Point mutations in a minibinder against a GIY-YIG domain-containing protein

The target was a GIY-YIG domain-containing protein from Bacillota.

Target sequence: MCYTYILKCSDGTYYTGWTNDLDKRLKAHNGGKSGAKYTRNRRPVTLVYYEEFQGKQEAMKREYAIKQLTRKEKENLIKENNMQQKDSQDTERGSEQNQNL

Starting binder sequence: ESVLEMKLRVLRKFINGLALYMKGRPEEFFNFVNVVEQQRSKVPKDIMKLYDEGMDILQEHDAKKTEKHLNKLRRVYKELQ

A model of the two together, with the target as the first chain:
């Protein structure tokens, strides 16, 4: 499994990445030399969004697409994900298990 | 296709795709990644190592390291010709 993710940095900025090991990558971002230059200077960072994919190509495509978004668009993406978990109790409409809108 | 010919073909696609990716034209590189991941066992071991190193570097979002790796690929390509 591969992941596309967004971190919120200590200065309030966002970092978008992809990885094949989300737990290992998050540890690297918060410690040691193996994180990204951007996040090493802005620790601690917290995971605020992720998507799971079967392959690297899909995760990289999604990362590239998210990196083209404005800050507000990223915030809307993050907010929609959180609202999906809350709204799944209020707006059930006979959808698939994955469609918690 | 000989092993040498396969190495050169894969490296050329890697080089061209990565260069375009760095210029904001990612589609050739996405296609290259898809093909390599589906056929890992068929890619020569030394080329596969260069690919895996490149994929690790790309996760770091470091343009300087990425350019360095692209130049390494070009040197390997030239040396094999």
């Amino acid at each position: 499994m591969c992941y596309t993710y967004i971190l919120k940095c200590s200065d309030g900025t966002y970092y978008t990445g992809w990885t094949n090991d989300l737990d290992k990558r998050l540890k690297a971002h918060n410690g040691g030399k193996s994180g990204a230059k951007y996040t090493r200077n802005r620790r601690p960072v917290t995971l605020v969004y992720y998507e799971e994919f079967q392959g690297k190509q899909e995760a990289m495509k999604r990362e590239y697409a998210i990196k083209q978004l404005t800050r507000k668009e990223k915030e809307n993406l993050i907010k929609e994900n959180n609202m999906q978990q809350k709204d799944s109790q209020d707006t059930e409409r006979g959808s698939e298990q994955n469609q918690n809108l | 296709e000989s092993v040498l010919e396969m190495k050169l073909r894969v490296l050329r696609k890697f080089i061209n795709g990565l260069a375009l990716y760095m210029k904001g034209r990612p589609e050739e590189f996405f296609n290259f990644v898809n093909v390599v991941e589906q056929q890992r066992s068929k890619v020569p071991k030394d080329i596969m190592k260069l690919y895996d190193e490149g994929m690790d570097i790309l996760q770091e979002h470091d343009a300087k390291k990425t350019e360095k790796h692209l130049n390494k690929l070009r040197r390997v390509y030239k040396e094999l010709q």

All structures and binding outcomes described here came from calculation, not from experiment.

The first trial changed V to A at position 33, in the binder's second helix, where the valine lay against target K56, Q57 and M60. The mutation was predicted to impair binding, and the starting design remained the incumbent, or best design so far. Alanine reached only Q57. Binder E37 also lost its packing and salt bridge with target K56, although binder L58 gained contact with M60. The lone methyl group was probably too small to fill the valine's space.

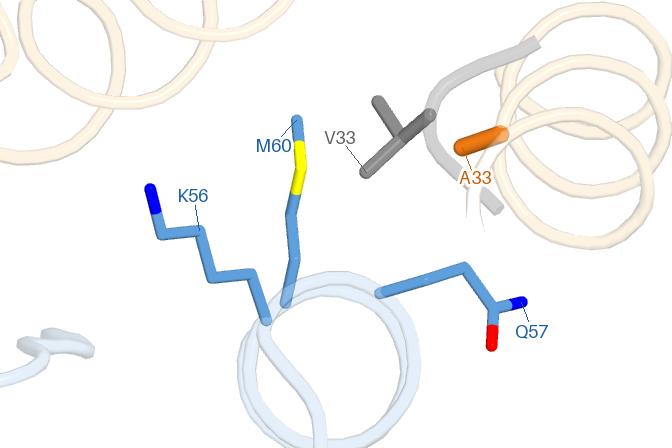
V to A at binder position 33, with the old side chain in gray, the new one in orange, and target K56, Q57 and M60 in blue. The close-ups each come from a single predicted structure, whose polar contacts are dashed; the discussion ignores those that don't recur across predictions.

The second trial changed Q to L at position 59, in the third helix. This glutamine rested on target W18, hydrogen-bonded to T19, and bonded through its backbone to Y15 and R25. The calculation disfavored the change. Leucine contacted W18 and T19 and kept the backbone bond to R25, but the bonds to T19 and Y15 were gone. Nonpolar contact apparently could not replace them.

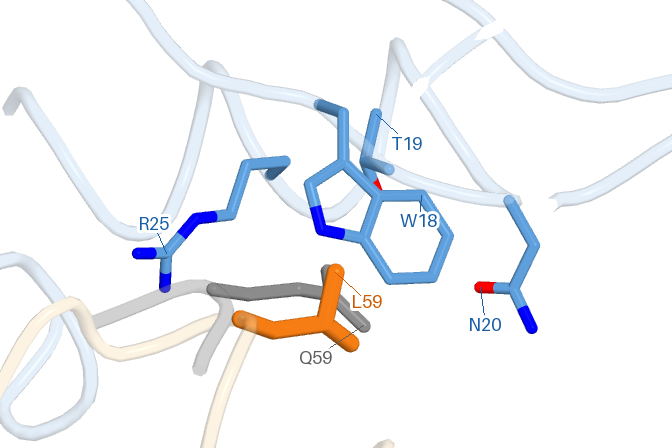
Q to L at binder position 59, with target W18, T19, N20 and R25.

The third trial changed E to M at position 1, the binder's N-terminus, which had no persistent contact with the target. The result was a predicted gain, and this variant became the incumbent. Methionine made no persistent contact either, so the interface offered no explanation.

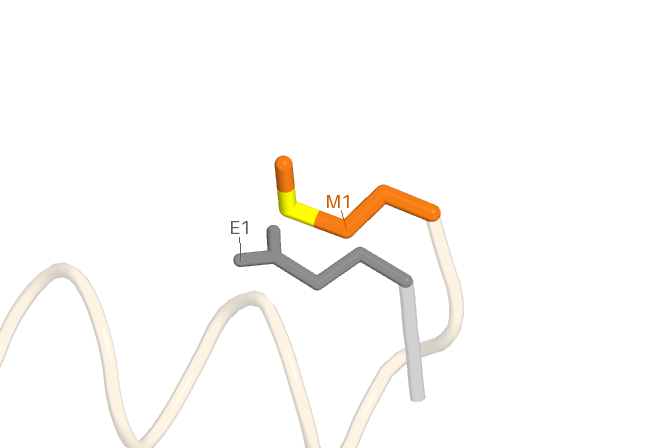
E to M at binder position 1, with no target residue near enough to be drawn.

In the fourth trial, the mutation was H to K at position 61, in a binder loop. The incumbent's histidine hydrogen-bonded to target Y15 and E63 and also lay against Y15. Predicted binding was essentially unchanged, and histidine was retained. Lysine stayed against Y15 without the hydrogen bond and formed a salt bridge with E63, but brought its positive charge near target K67. The new attraction may have been offset by that repulsion and the missing bond.

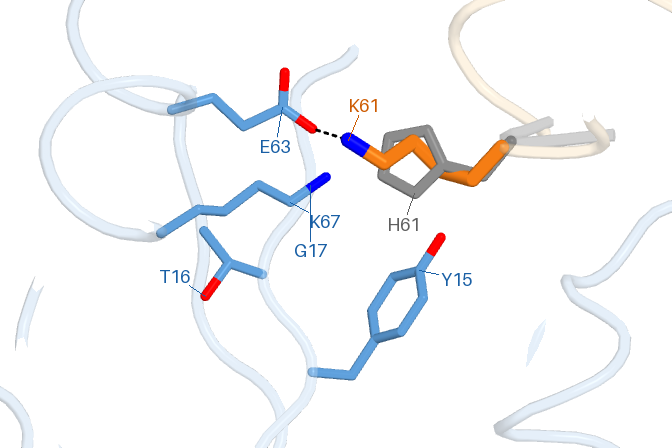
H to K at binder position 61, with target Y15, T16, G17, E63 and K67.

The fifth trial changed E to Q at position 60, a third-helix residue that only grazed target Y15, R25, G35 and A36. This was expected to reduce affinity and was not kept. Glutamine made the same marginal contacts. Elsewhere, binder Q59 lost its packing against target T19, while binder Y21 gained contact with target Y64, and binder H61 with target K67 and the T16 backbone. These mixed shifts gave no clear explanation, though the glutamate's charge may have complemented nearby R25.

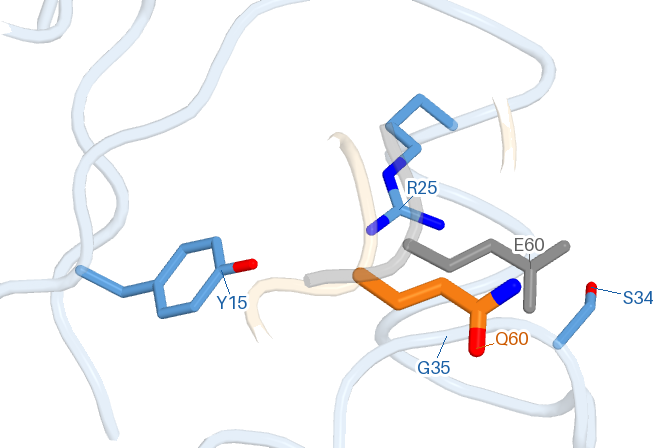
E to Q at binder position 60, with target Y15, R25, S34 and G35.

The sixth trial changed F to Q at position 30, in the second helix. The phenylalanine ring sat against M60, K61 and Y64 on a target helix, and its backbone hydrogen-bonded to target Q57. A large predicted loss followed. Glutamine preserved the backbone bond and the K61 contact but no longer met M60 or Y64. A flexible polar side chain was probably a poor match for the methionine and aromatic surfaces that the ring had covered.

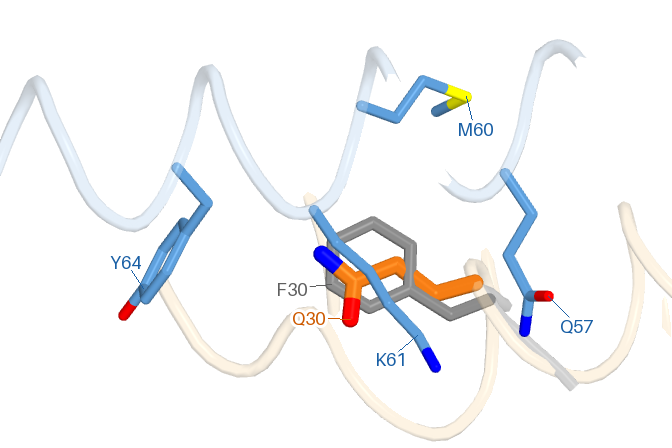
F to Q at binder position 30, with target Q57, M60, K61 and Y64.

The seventh trial changed F to H at position 30, again replacing the ring that covered target M60, K61 and Y64. It was predicted to impair binding, and phenylalanine stayed. Histidine held the Q57 backbone bond and contacted M60 and K61, but missed Y64. Its smaller, more polar ring seemed to supply only part of the packing, consistent with a milder penalty than that of glutamine.

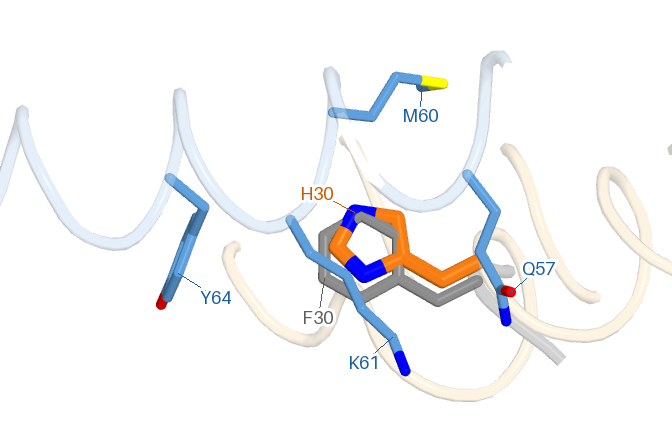
F to H at binder position 30, with target Q57, M60, K61 and Y64.

In the eighth trial, the mutation was Y to R at position 51, where the third-helix tyrosine made only glancing contact with target K56. The variant was strongly disfavored by the calculation. It could not be placed reliably on the target, so its contacts were unknown. Arginine might have repelled K56, or the tyrosine might have supported the binder's own fold, but both ideas remained conjecture.

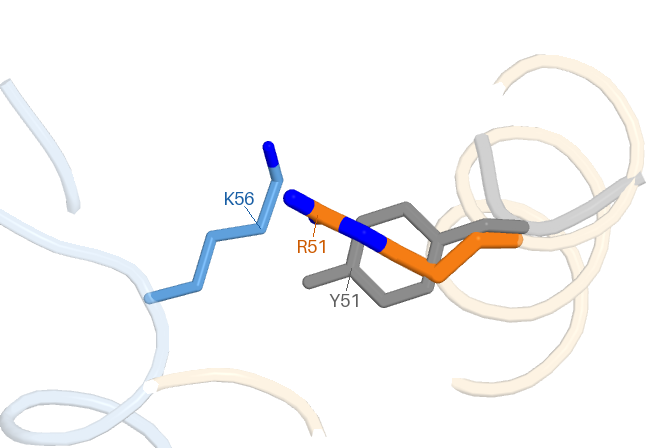
Y to R at binder position 51, with the variant overlaid on the earlier design's pose beside target K56.

The ninth trial repeated Q to L at position 59, now in the binder carrying M1. Here the glutamine lay against target W18 and T19, hydrogen-bonded to T19, and made a backbone bond to R25. The mutation was expected to reduce affinity sharply. Leucine retained the W18 contact and R25 bond but lost T19 altogether, again suggesting that the threonine was better served by a polar partner.

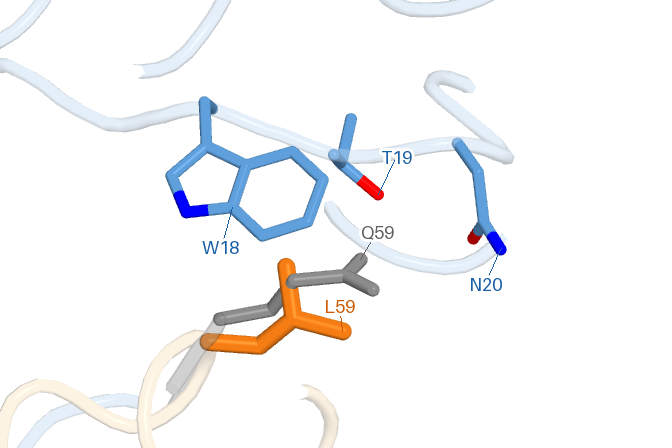
Q to L at binder position 59, with target W18, T19 and N20.

The tenth trial changed Q to E at position 59, putting a similarly shaped, charged side chain in place of the one that engaged target W18 and T19. The outcome was a predicted loss. Glutamate nevertheless kept the glutamine's contacts and added packing against R25, while binder Y21 and H61 gained contact with target Y64 and K67, respectively. The contacts thus did not account for the result. One possibility was the cost of partly removing a carboxylate from water.

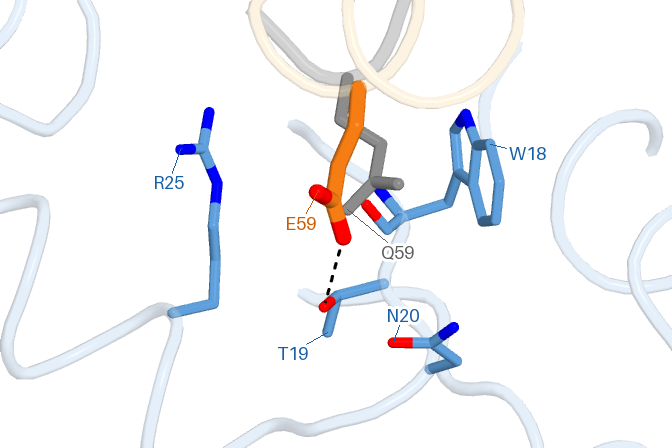
Q to E at binder position 59, with the old binder overlaid on the new pose and target W18, T19, N20 and R25 drawn.

The eleventh trial changed Q to F at position 59, replacing the residue that rested on target W18 and bonded to T19 and R25. This was predicted to impair binding severely, and glutamine remained. Phenylalanine lay against W18, T19 and R25, but both the T19 hydrogen bond and the backbone bond to R25 disappeared. The ring lacked a polar group for T19, and its bulk may have disturbed the backbone's approach to R25.

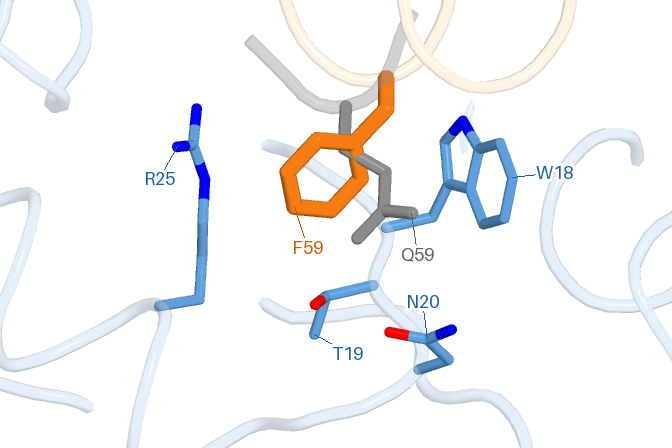
Q to F at binder position 59, with target W18, T19, N20 and R25.

In the twelfth trial, the mutation was F to W at position 30, where phenylalanine contacted target M60, K61 and Y64 and made a backbone bond to Q57. The calculation favored it, and W30 joined M1 in the incumbent. Tryptophan kept all these interactions, although the backbone of binder G24 lost its hydrogen bond to Y64. The larger indole ring probably covered the same patch more fully, outweighing that loss.

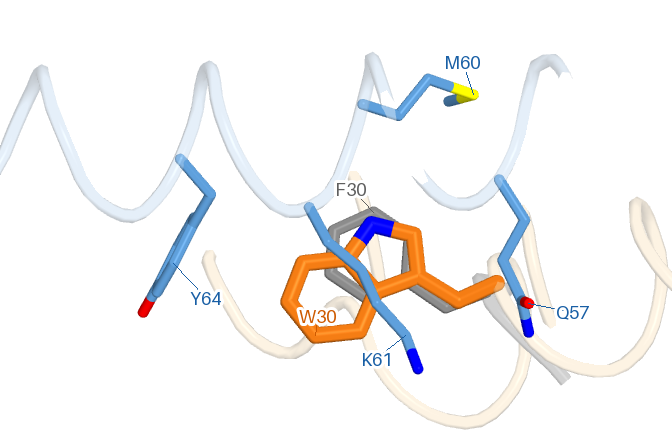
F to W at binder position 30, with target Q57, M60, K61 and Y64.

The thirteenth trial changed F to V at position 29, a second-helix residue that leaned on target M60. The change was about neutral for predicted binding and was not carried forward. Valine only brushed M60, binder Y21 lost contact with that residue, and binder M55 lost contact with both M60 and target W18. These contacts appeared dispensable in this background, perhaps because binder W30 still covered M60.

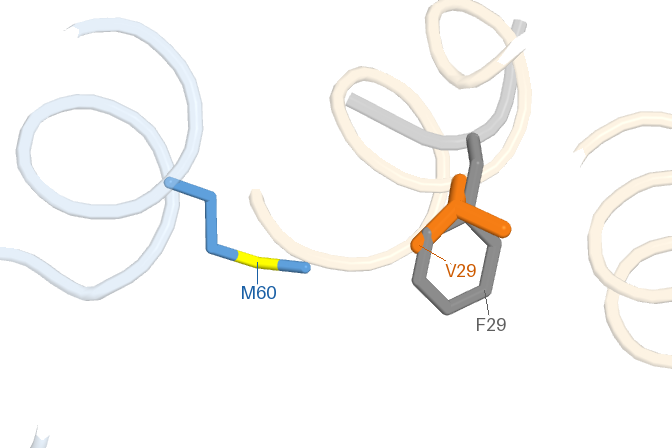
F to V at binder position 29, with target M60.

The fourteenth trial changed W to Y at position 30, where the indole spanned target M60, K61 and Y64 and the backbone bonded to Q57. The mutation was expected to reduce affinity, so tryptophan stayed. Tyrosine contacted Q57, M60 and K61 but lacked both the backbone bond and the Y64 contact. Aromatic character alone was evidently insufficient. Like glutamine and histidine, tyrosine missed Y64, which suggested that reaching this residue mattered.

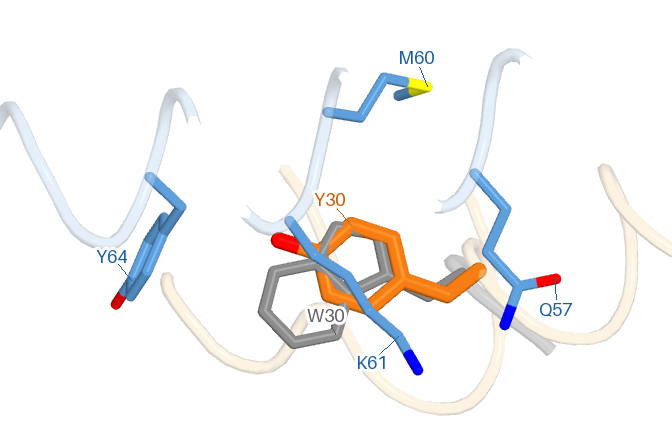
W to Y at binder position 30, with target Q57, M60, K61 and Y64.

The fifteenth trial changed H to Q at position 61, the loop residue that lay against target Y15 and hydrogen-bonded to Y15 and E63. It was predicted to improve binding, and Q61 entered the incumbent alongside M1 and W30. Glutamine preserved the histidine's interactions and added hydrogen bonds to target K67 and the backbone of T16. Its neutral amide, able both to donate and to accept, probably suited a site bearing opposite charges better than lysine had, while being more flexible than histidine.

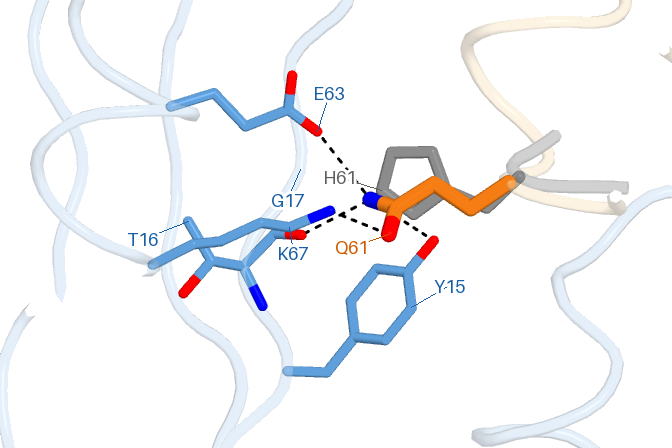
H to Q at binder position 61, with target Y15, T16, G17, E63 and K67.

The sixteenth trial repeated Q to E at position 59 in this updated incumbent, where glutamine still contacted target W18 and T19 and bonded to T19 and R25. The change was disfavored by the calculation and was not adopted. Glutamate kept the packing and the backbone bond and formed a salt bridge with R25, but lost the T19 hydrogen bond. Since glutamate had now fallen short both with and without that bond, the cost of partly burying its charge was a plausible common cause.

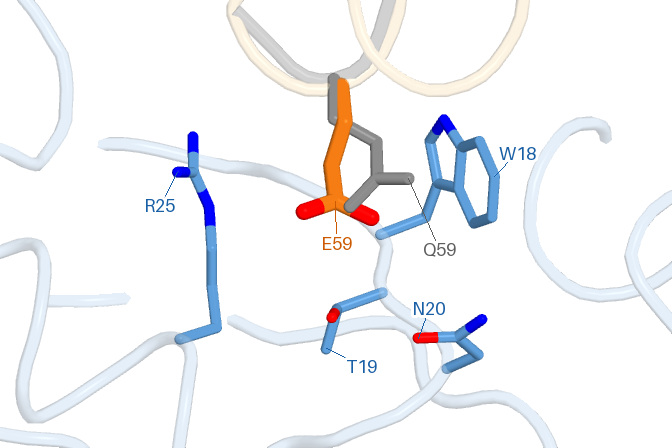
Q to E at binder position 59, with the old binder overlaid on the new pose beside target W18, T19, N20 and R25.

The best design overall combined E to M at position 1, F to W at position 30 and H to Q at position 61. It showed a large predicted gain over the starting binder, and its interface was modelled with confidence.

Final binder sequence: MSVLEMKLRVLRKFINGLALYMKGRPEEFWNFVNVVEQQRSKVPKDIMKLYDEGMDILQEQDAKKTEKHLNKLRRVYKELQ

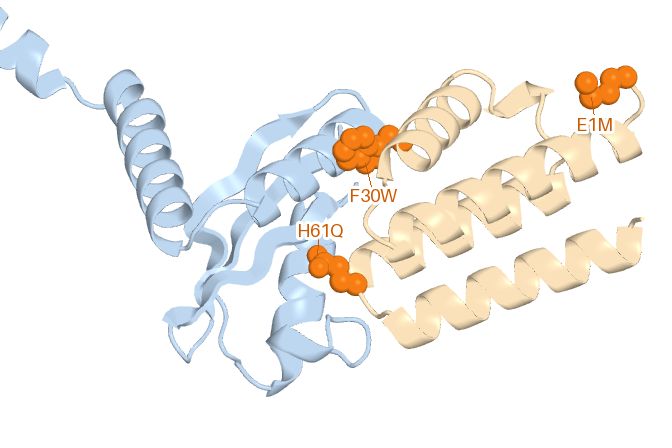
The whole final complex, with the target in pale blue, the binder in pale orange and the side chains that differ from the start as orange spheres.

Taken together, the predictions favored a binder anchored by positions 30, 59 and 61. At position 30 they favored a large, mostly nonpolar ring spanning target M60, K61 and Y64, with tryptophan ahead of phenylalanine, supported nearby by valine rather than alanine at position 33. At positions 59 and 61 they favored neutral amides, with Q59 resting on target W18 and bonding to T19, and Q61 bonding to target Y15, E63, K67 and the T16 backbone. Binder position 29 tolerated a smaller hydrophobic residue. Binder M1, Y51 and E60 were each preferred to the single alternative examined, despite little or no contact with the target.

The calculations argued against position 30 side chains that missed target Y64, against hydrophobic or acidic replacements at position 59, and strongly against arginine at position 51. New salt bridges from positions 59 and 61 brought no predicted gain, and at both sites the calculation favored uncharged, hydrogen-bonding glutamine.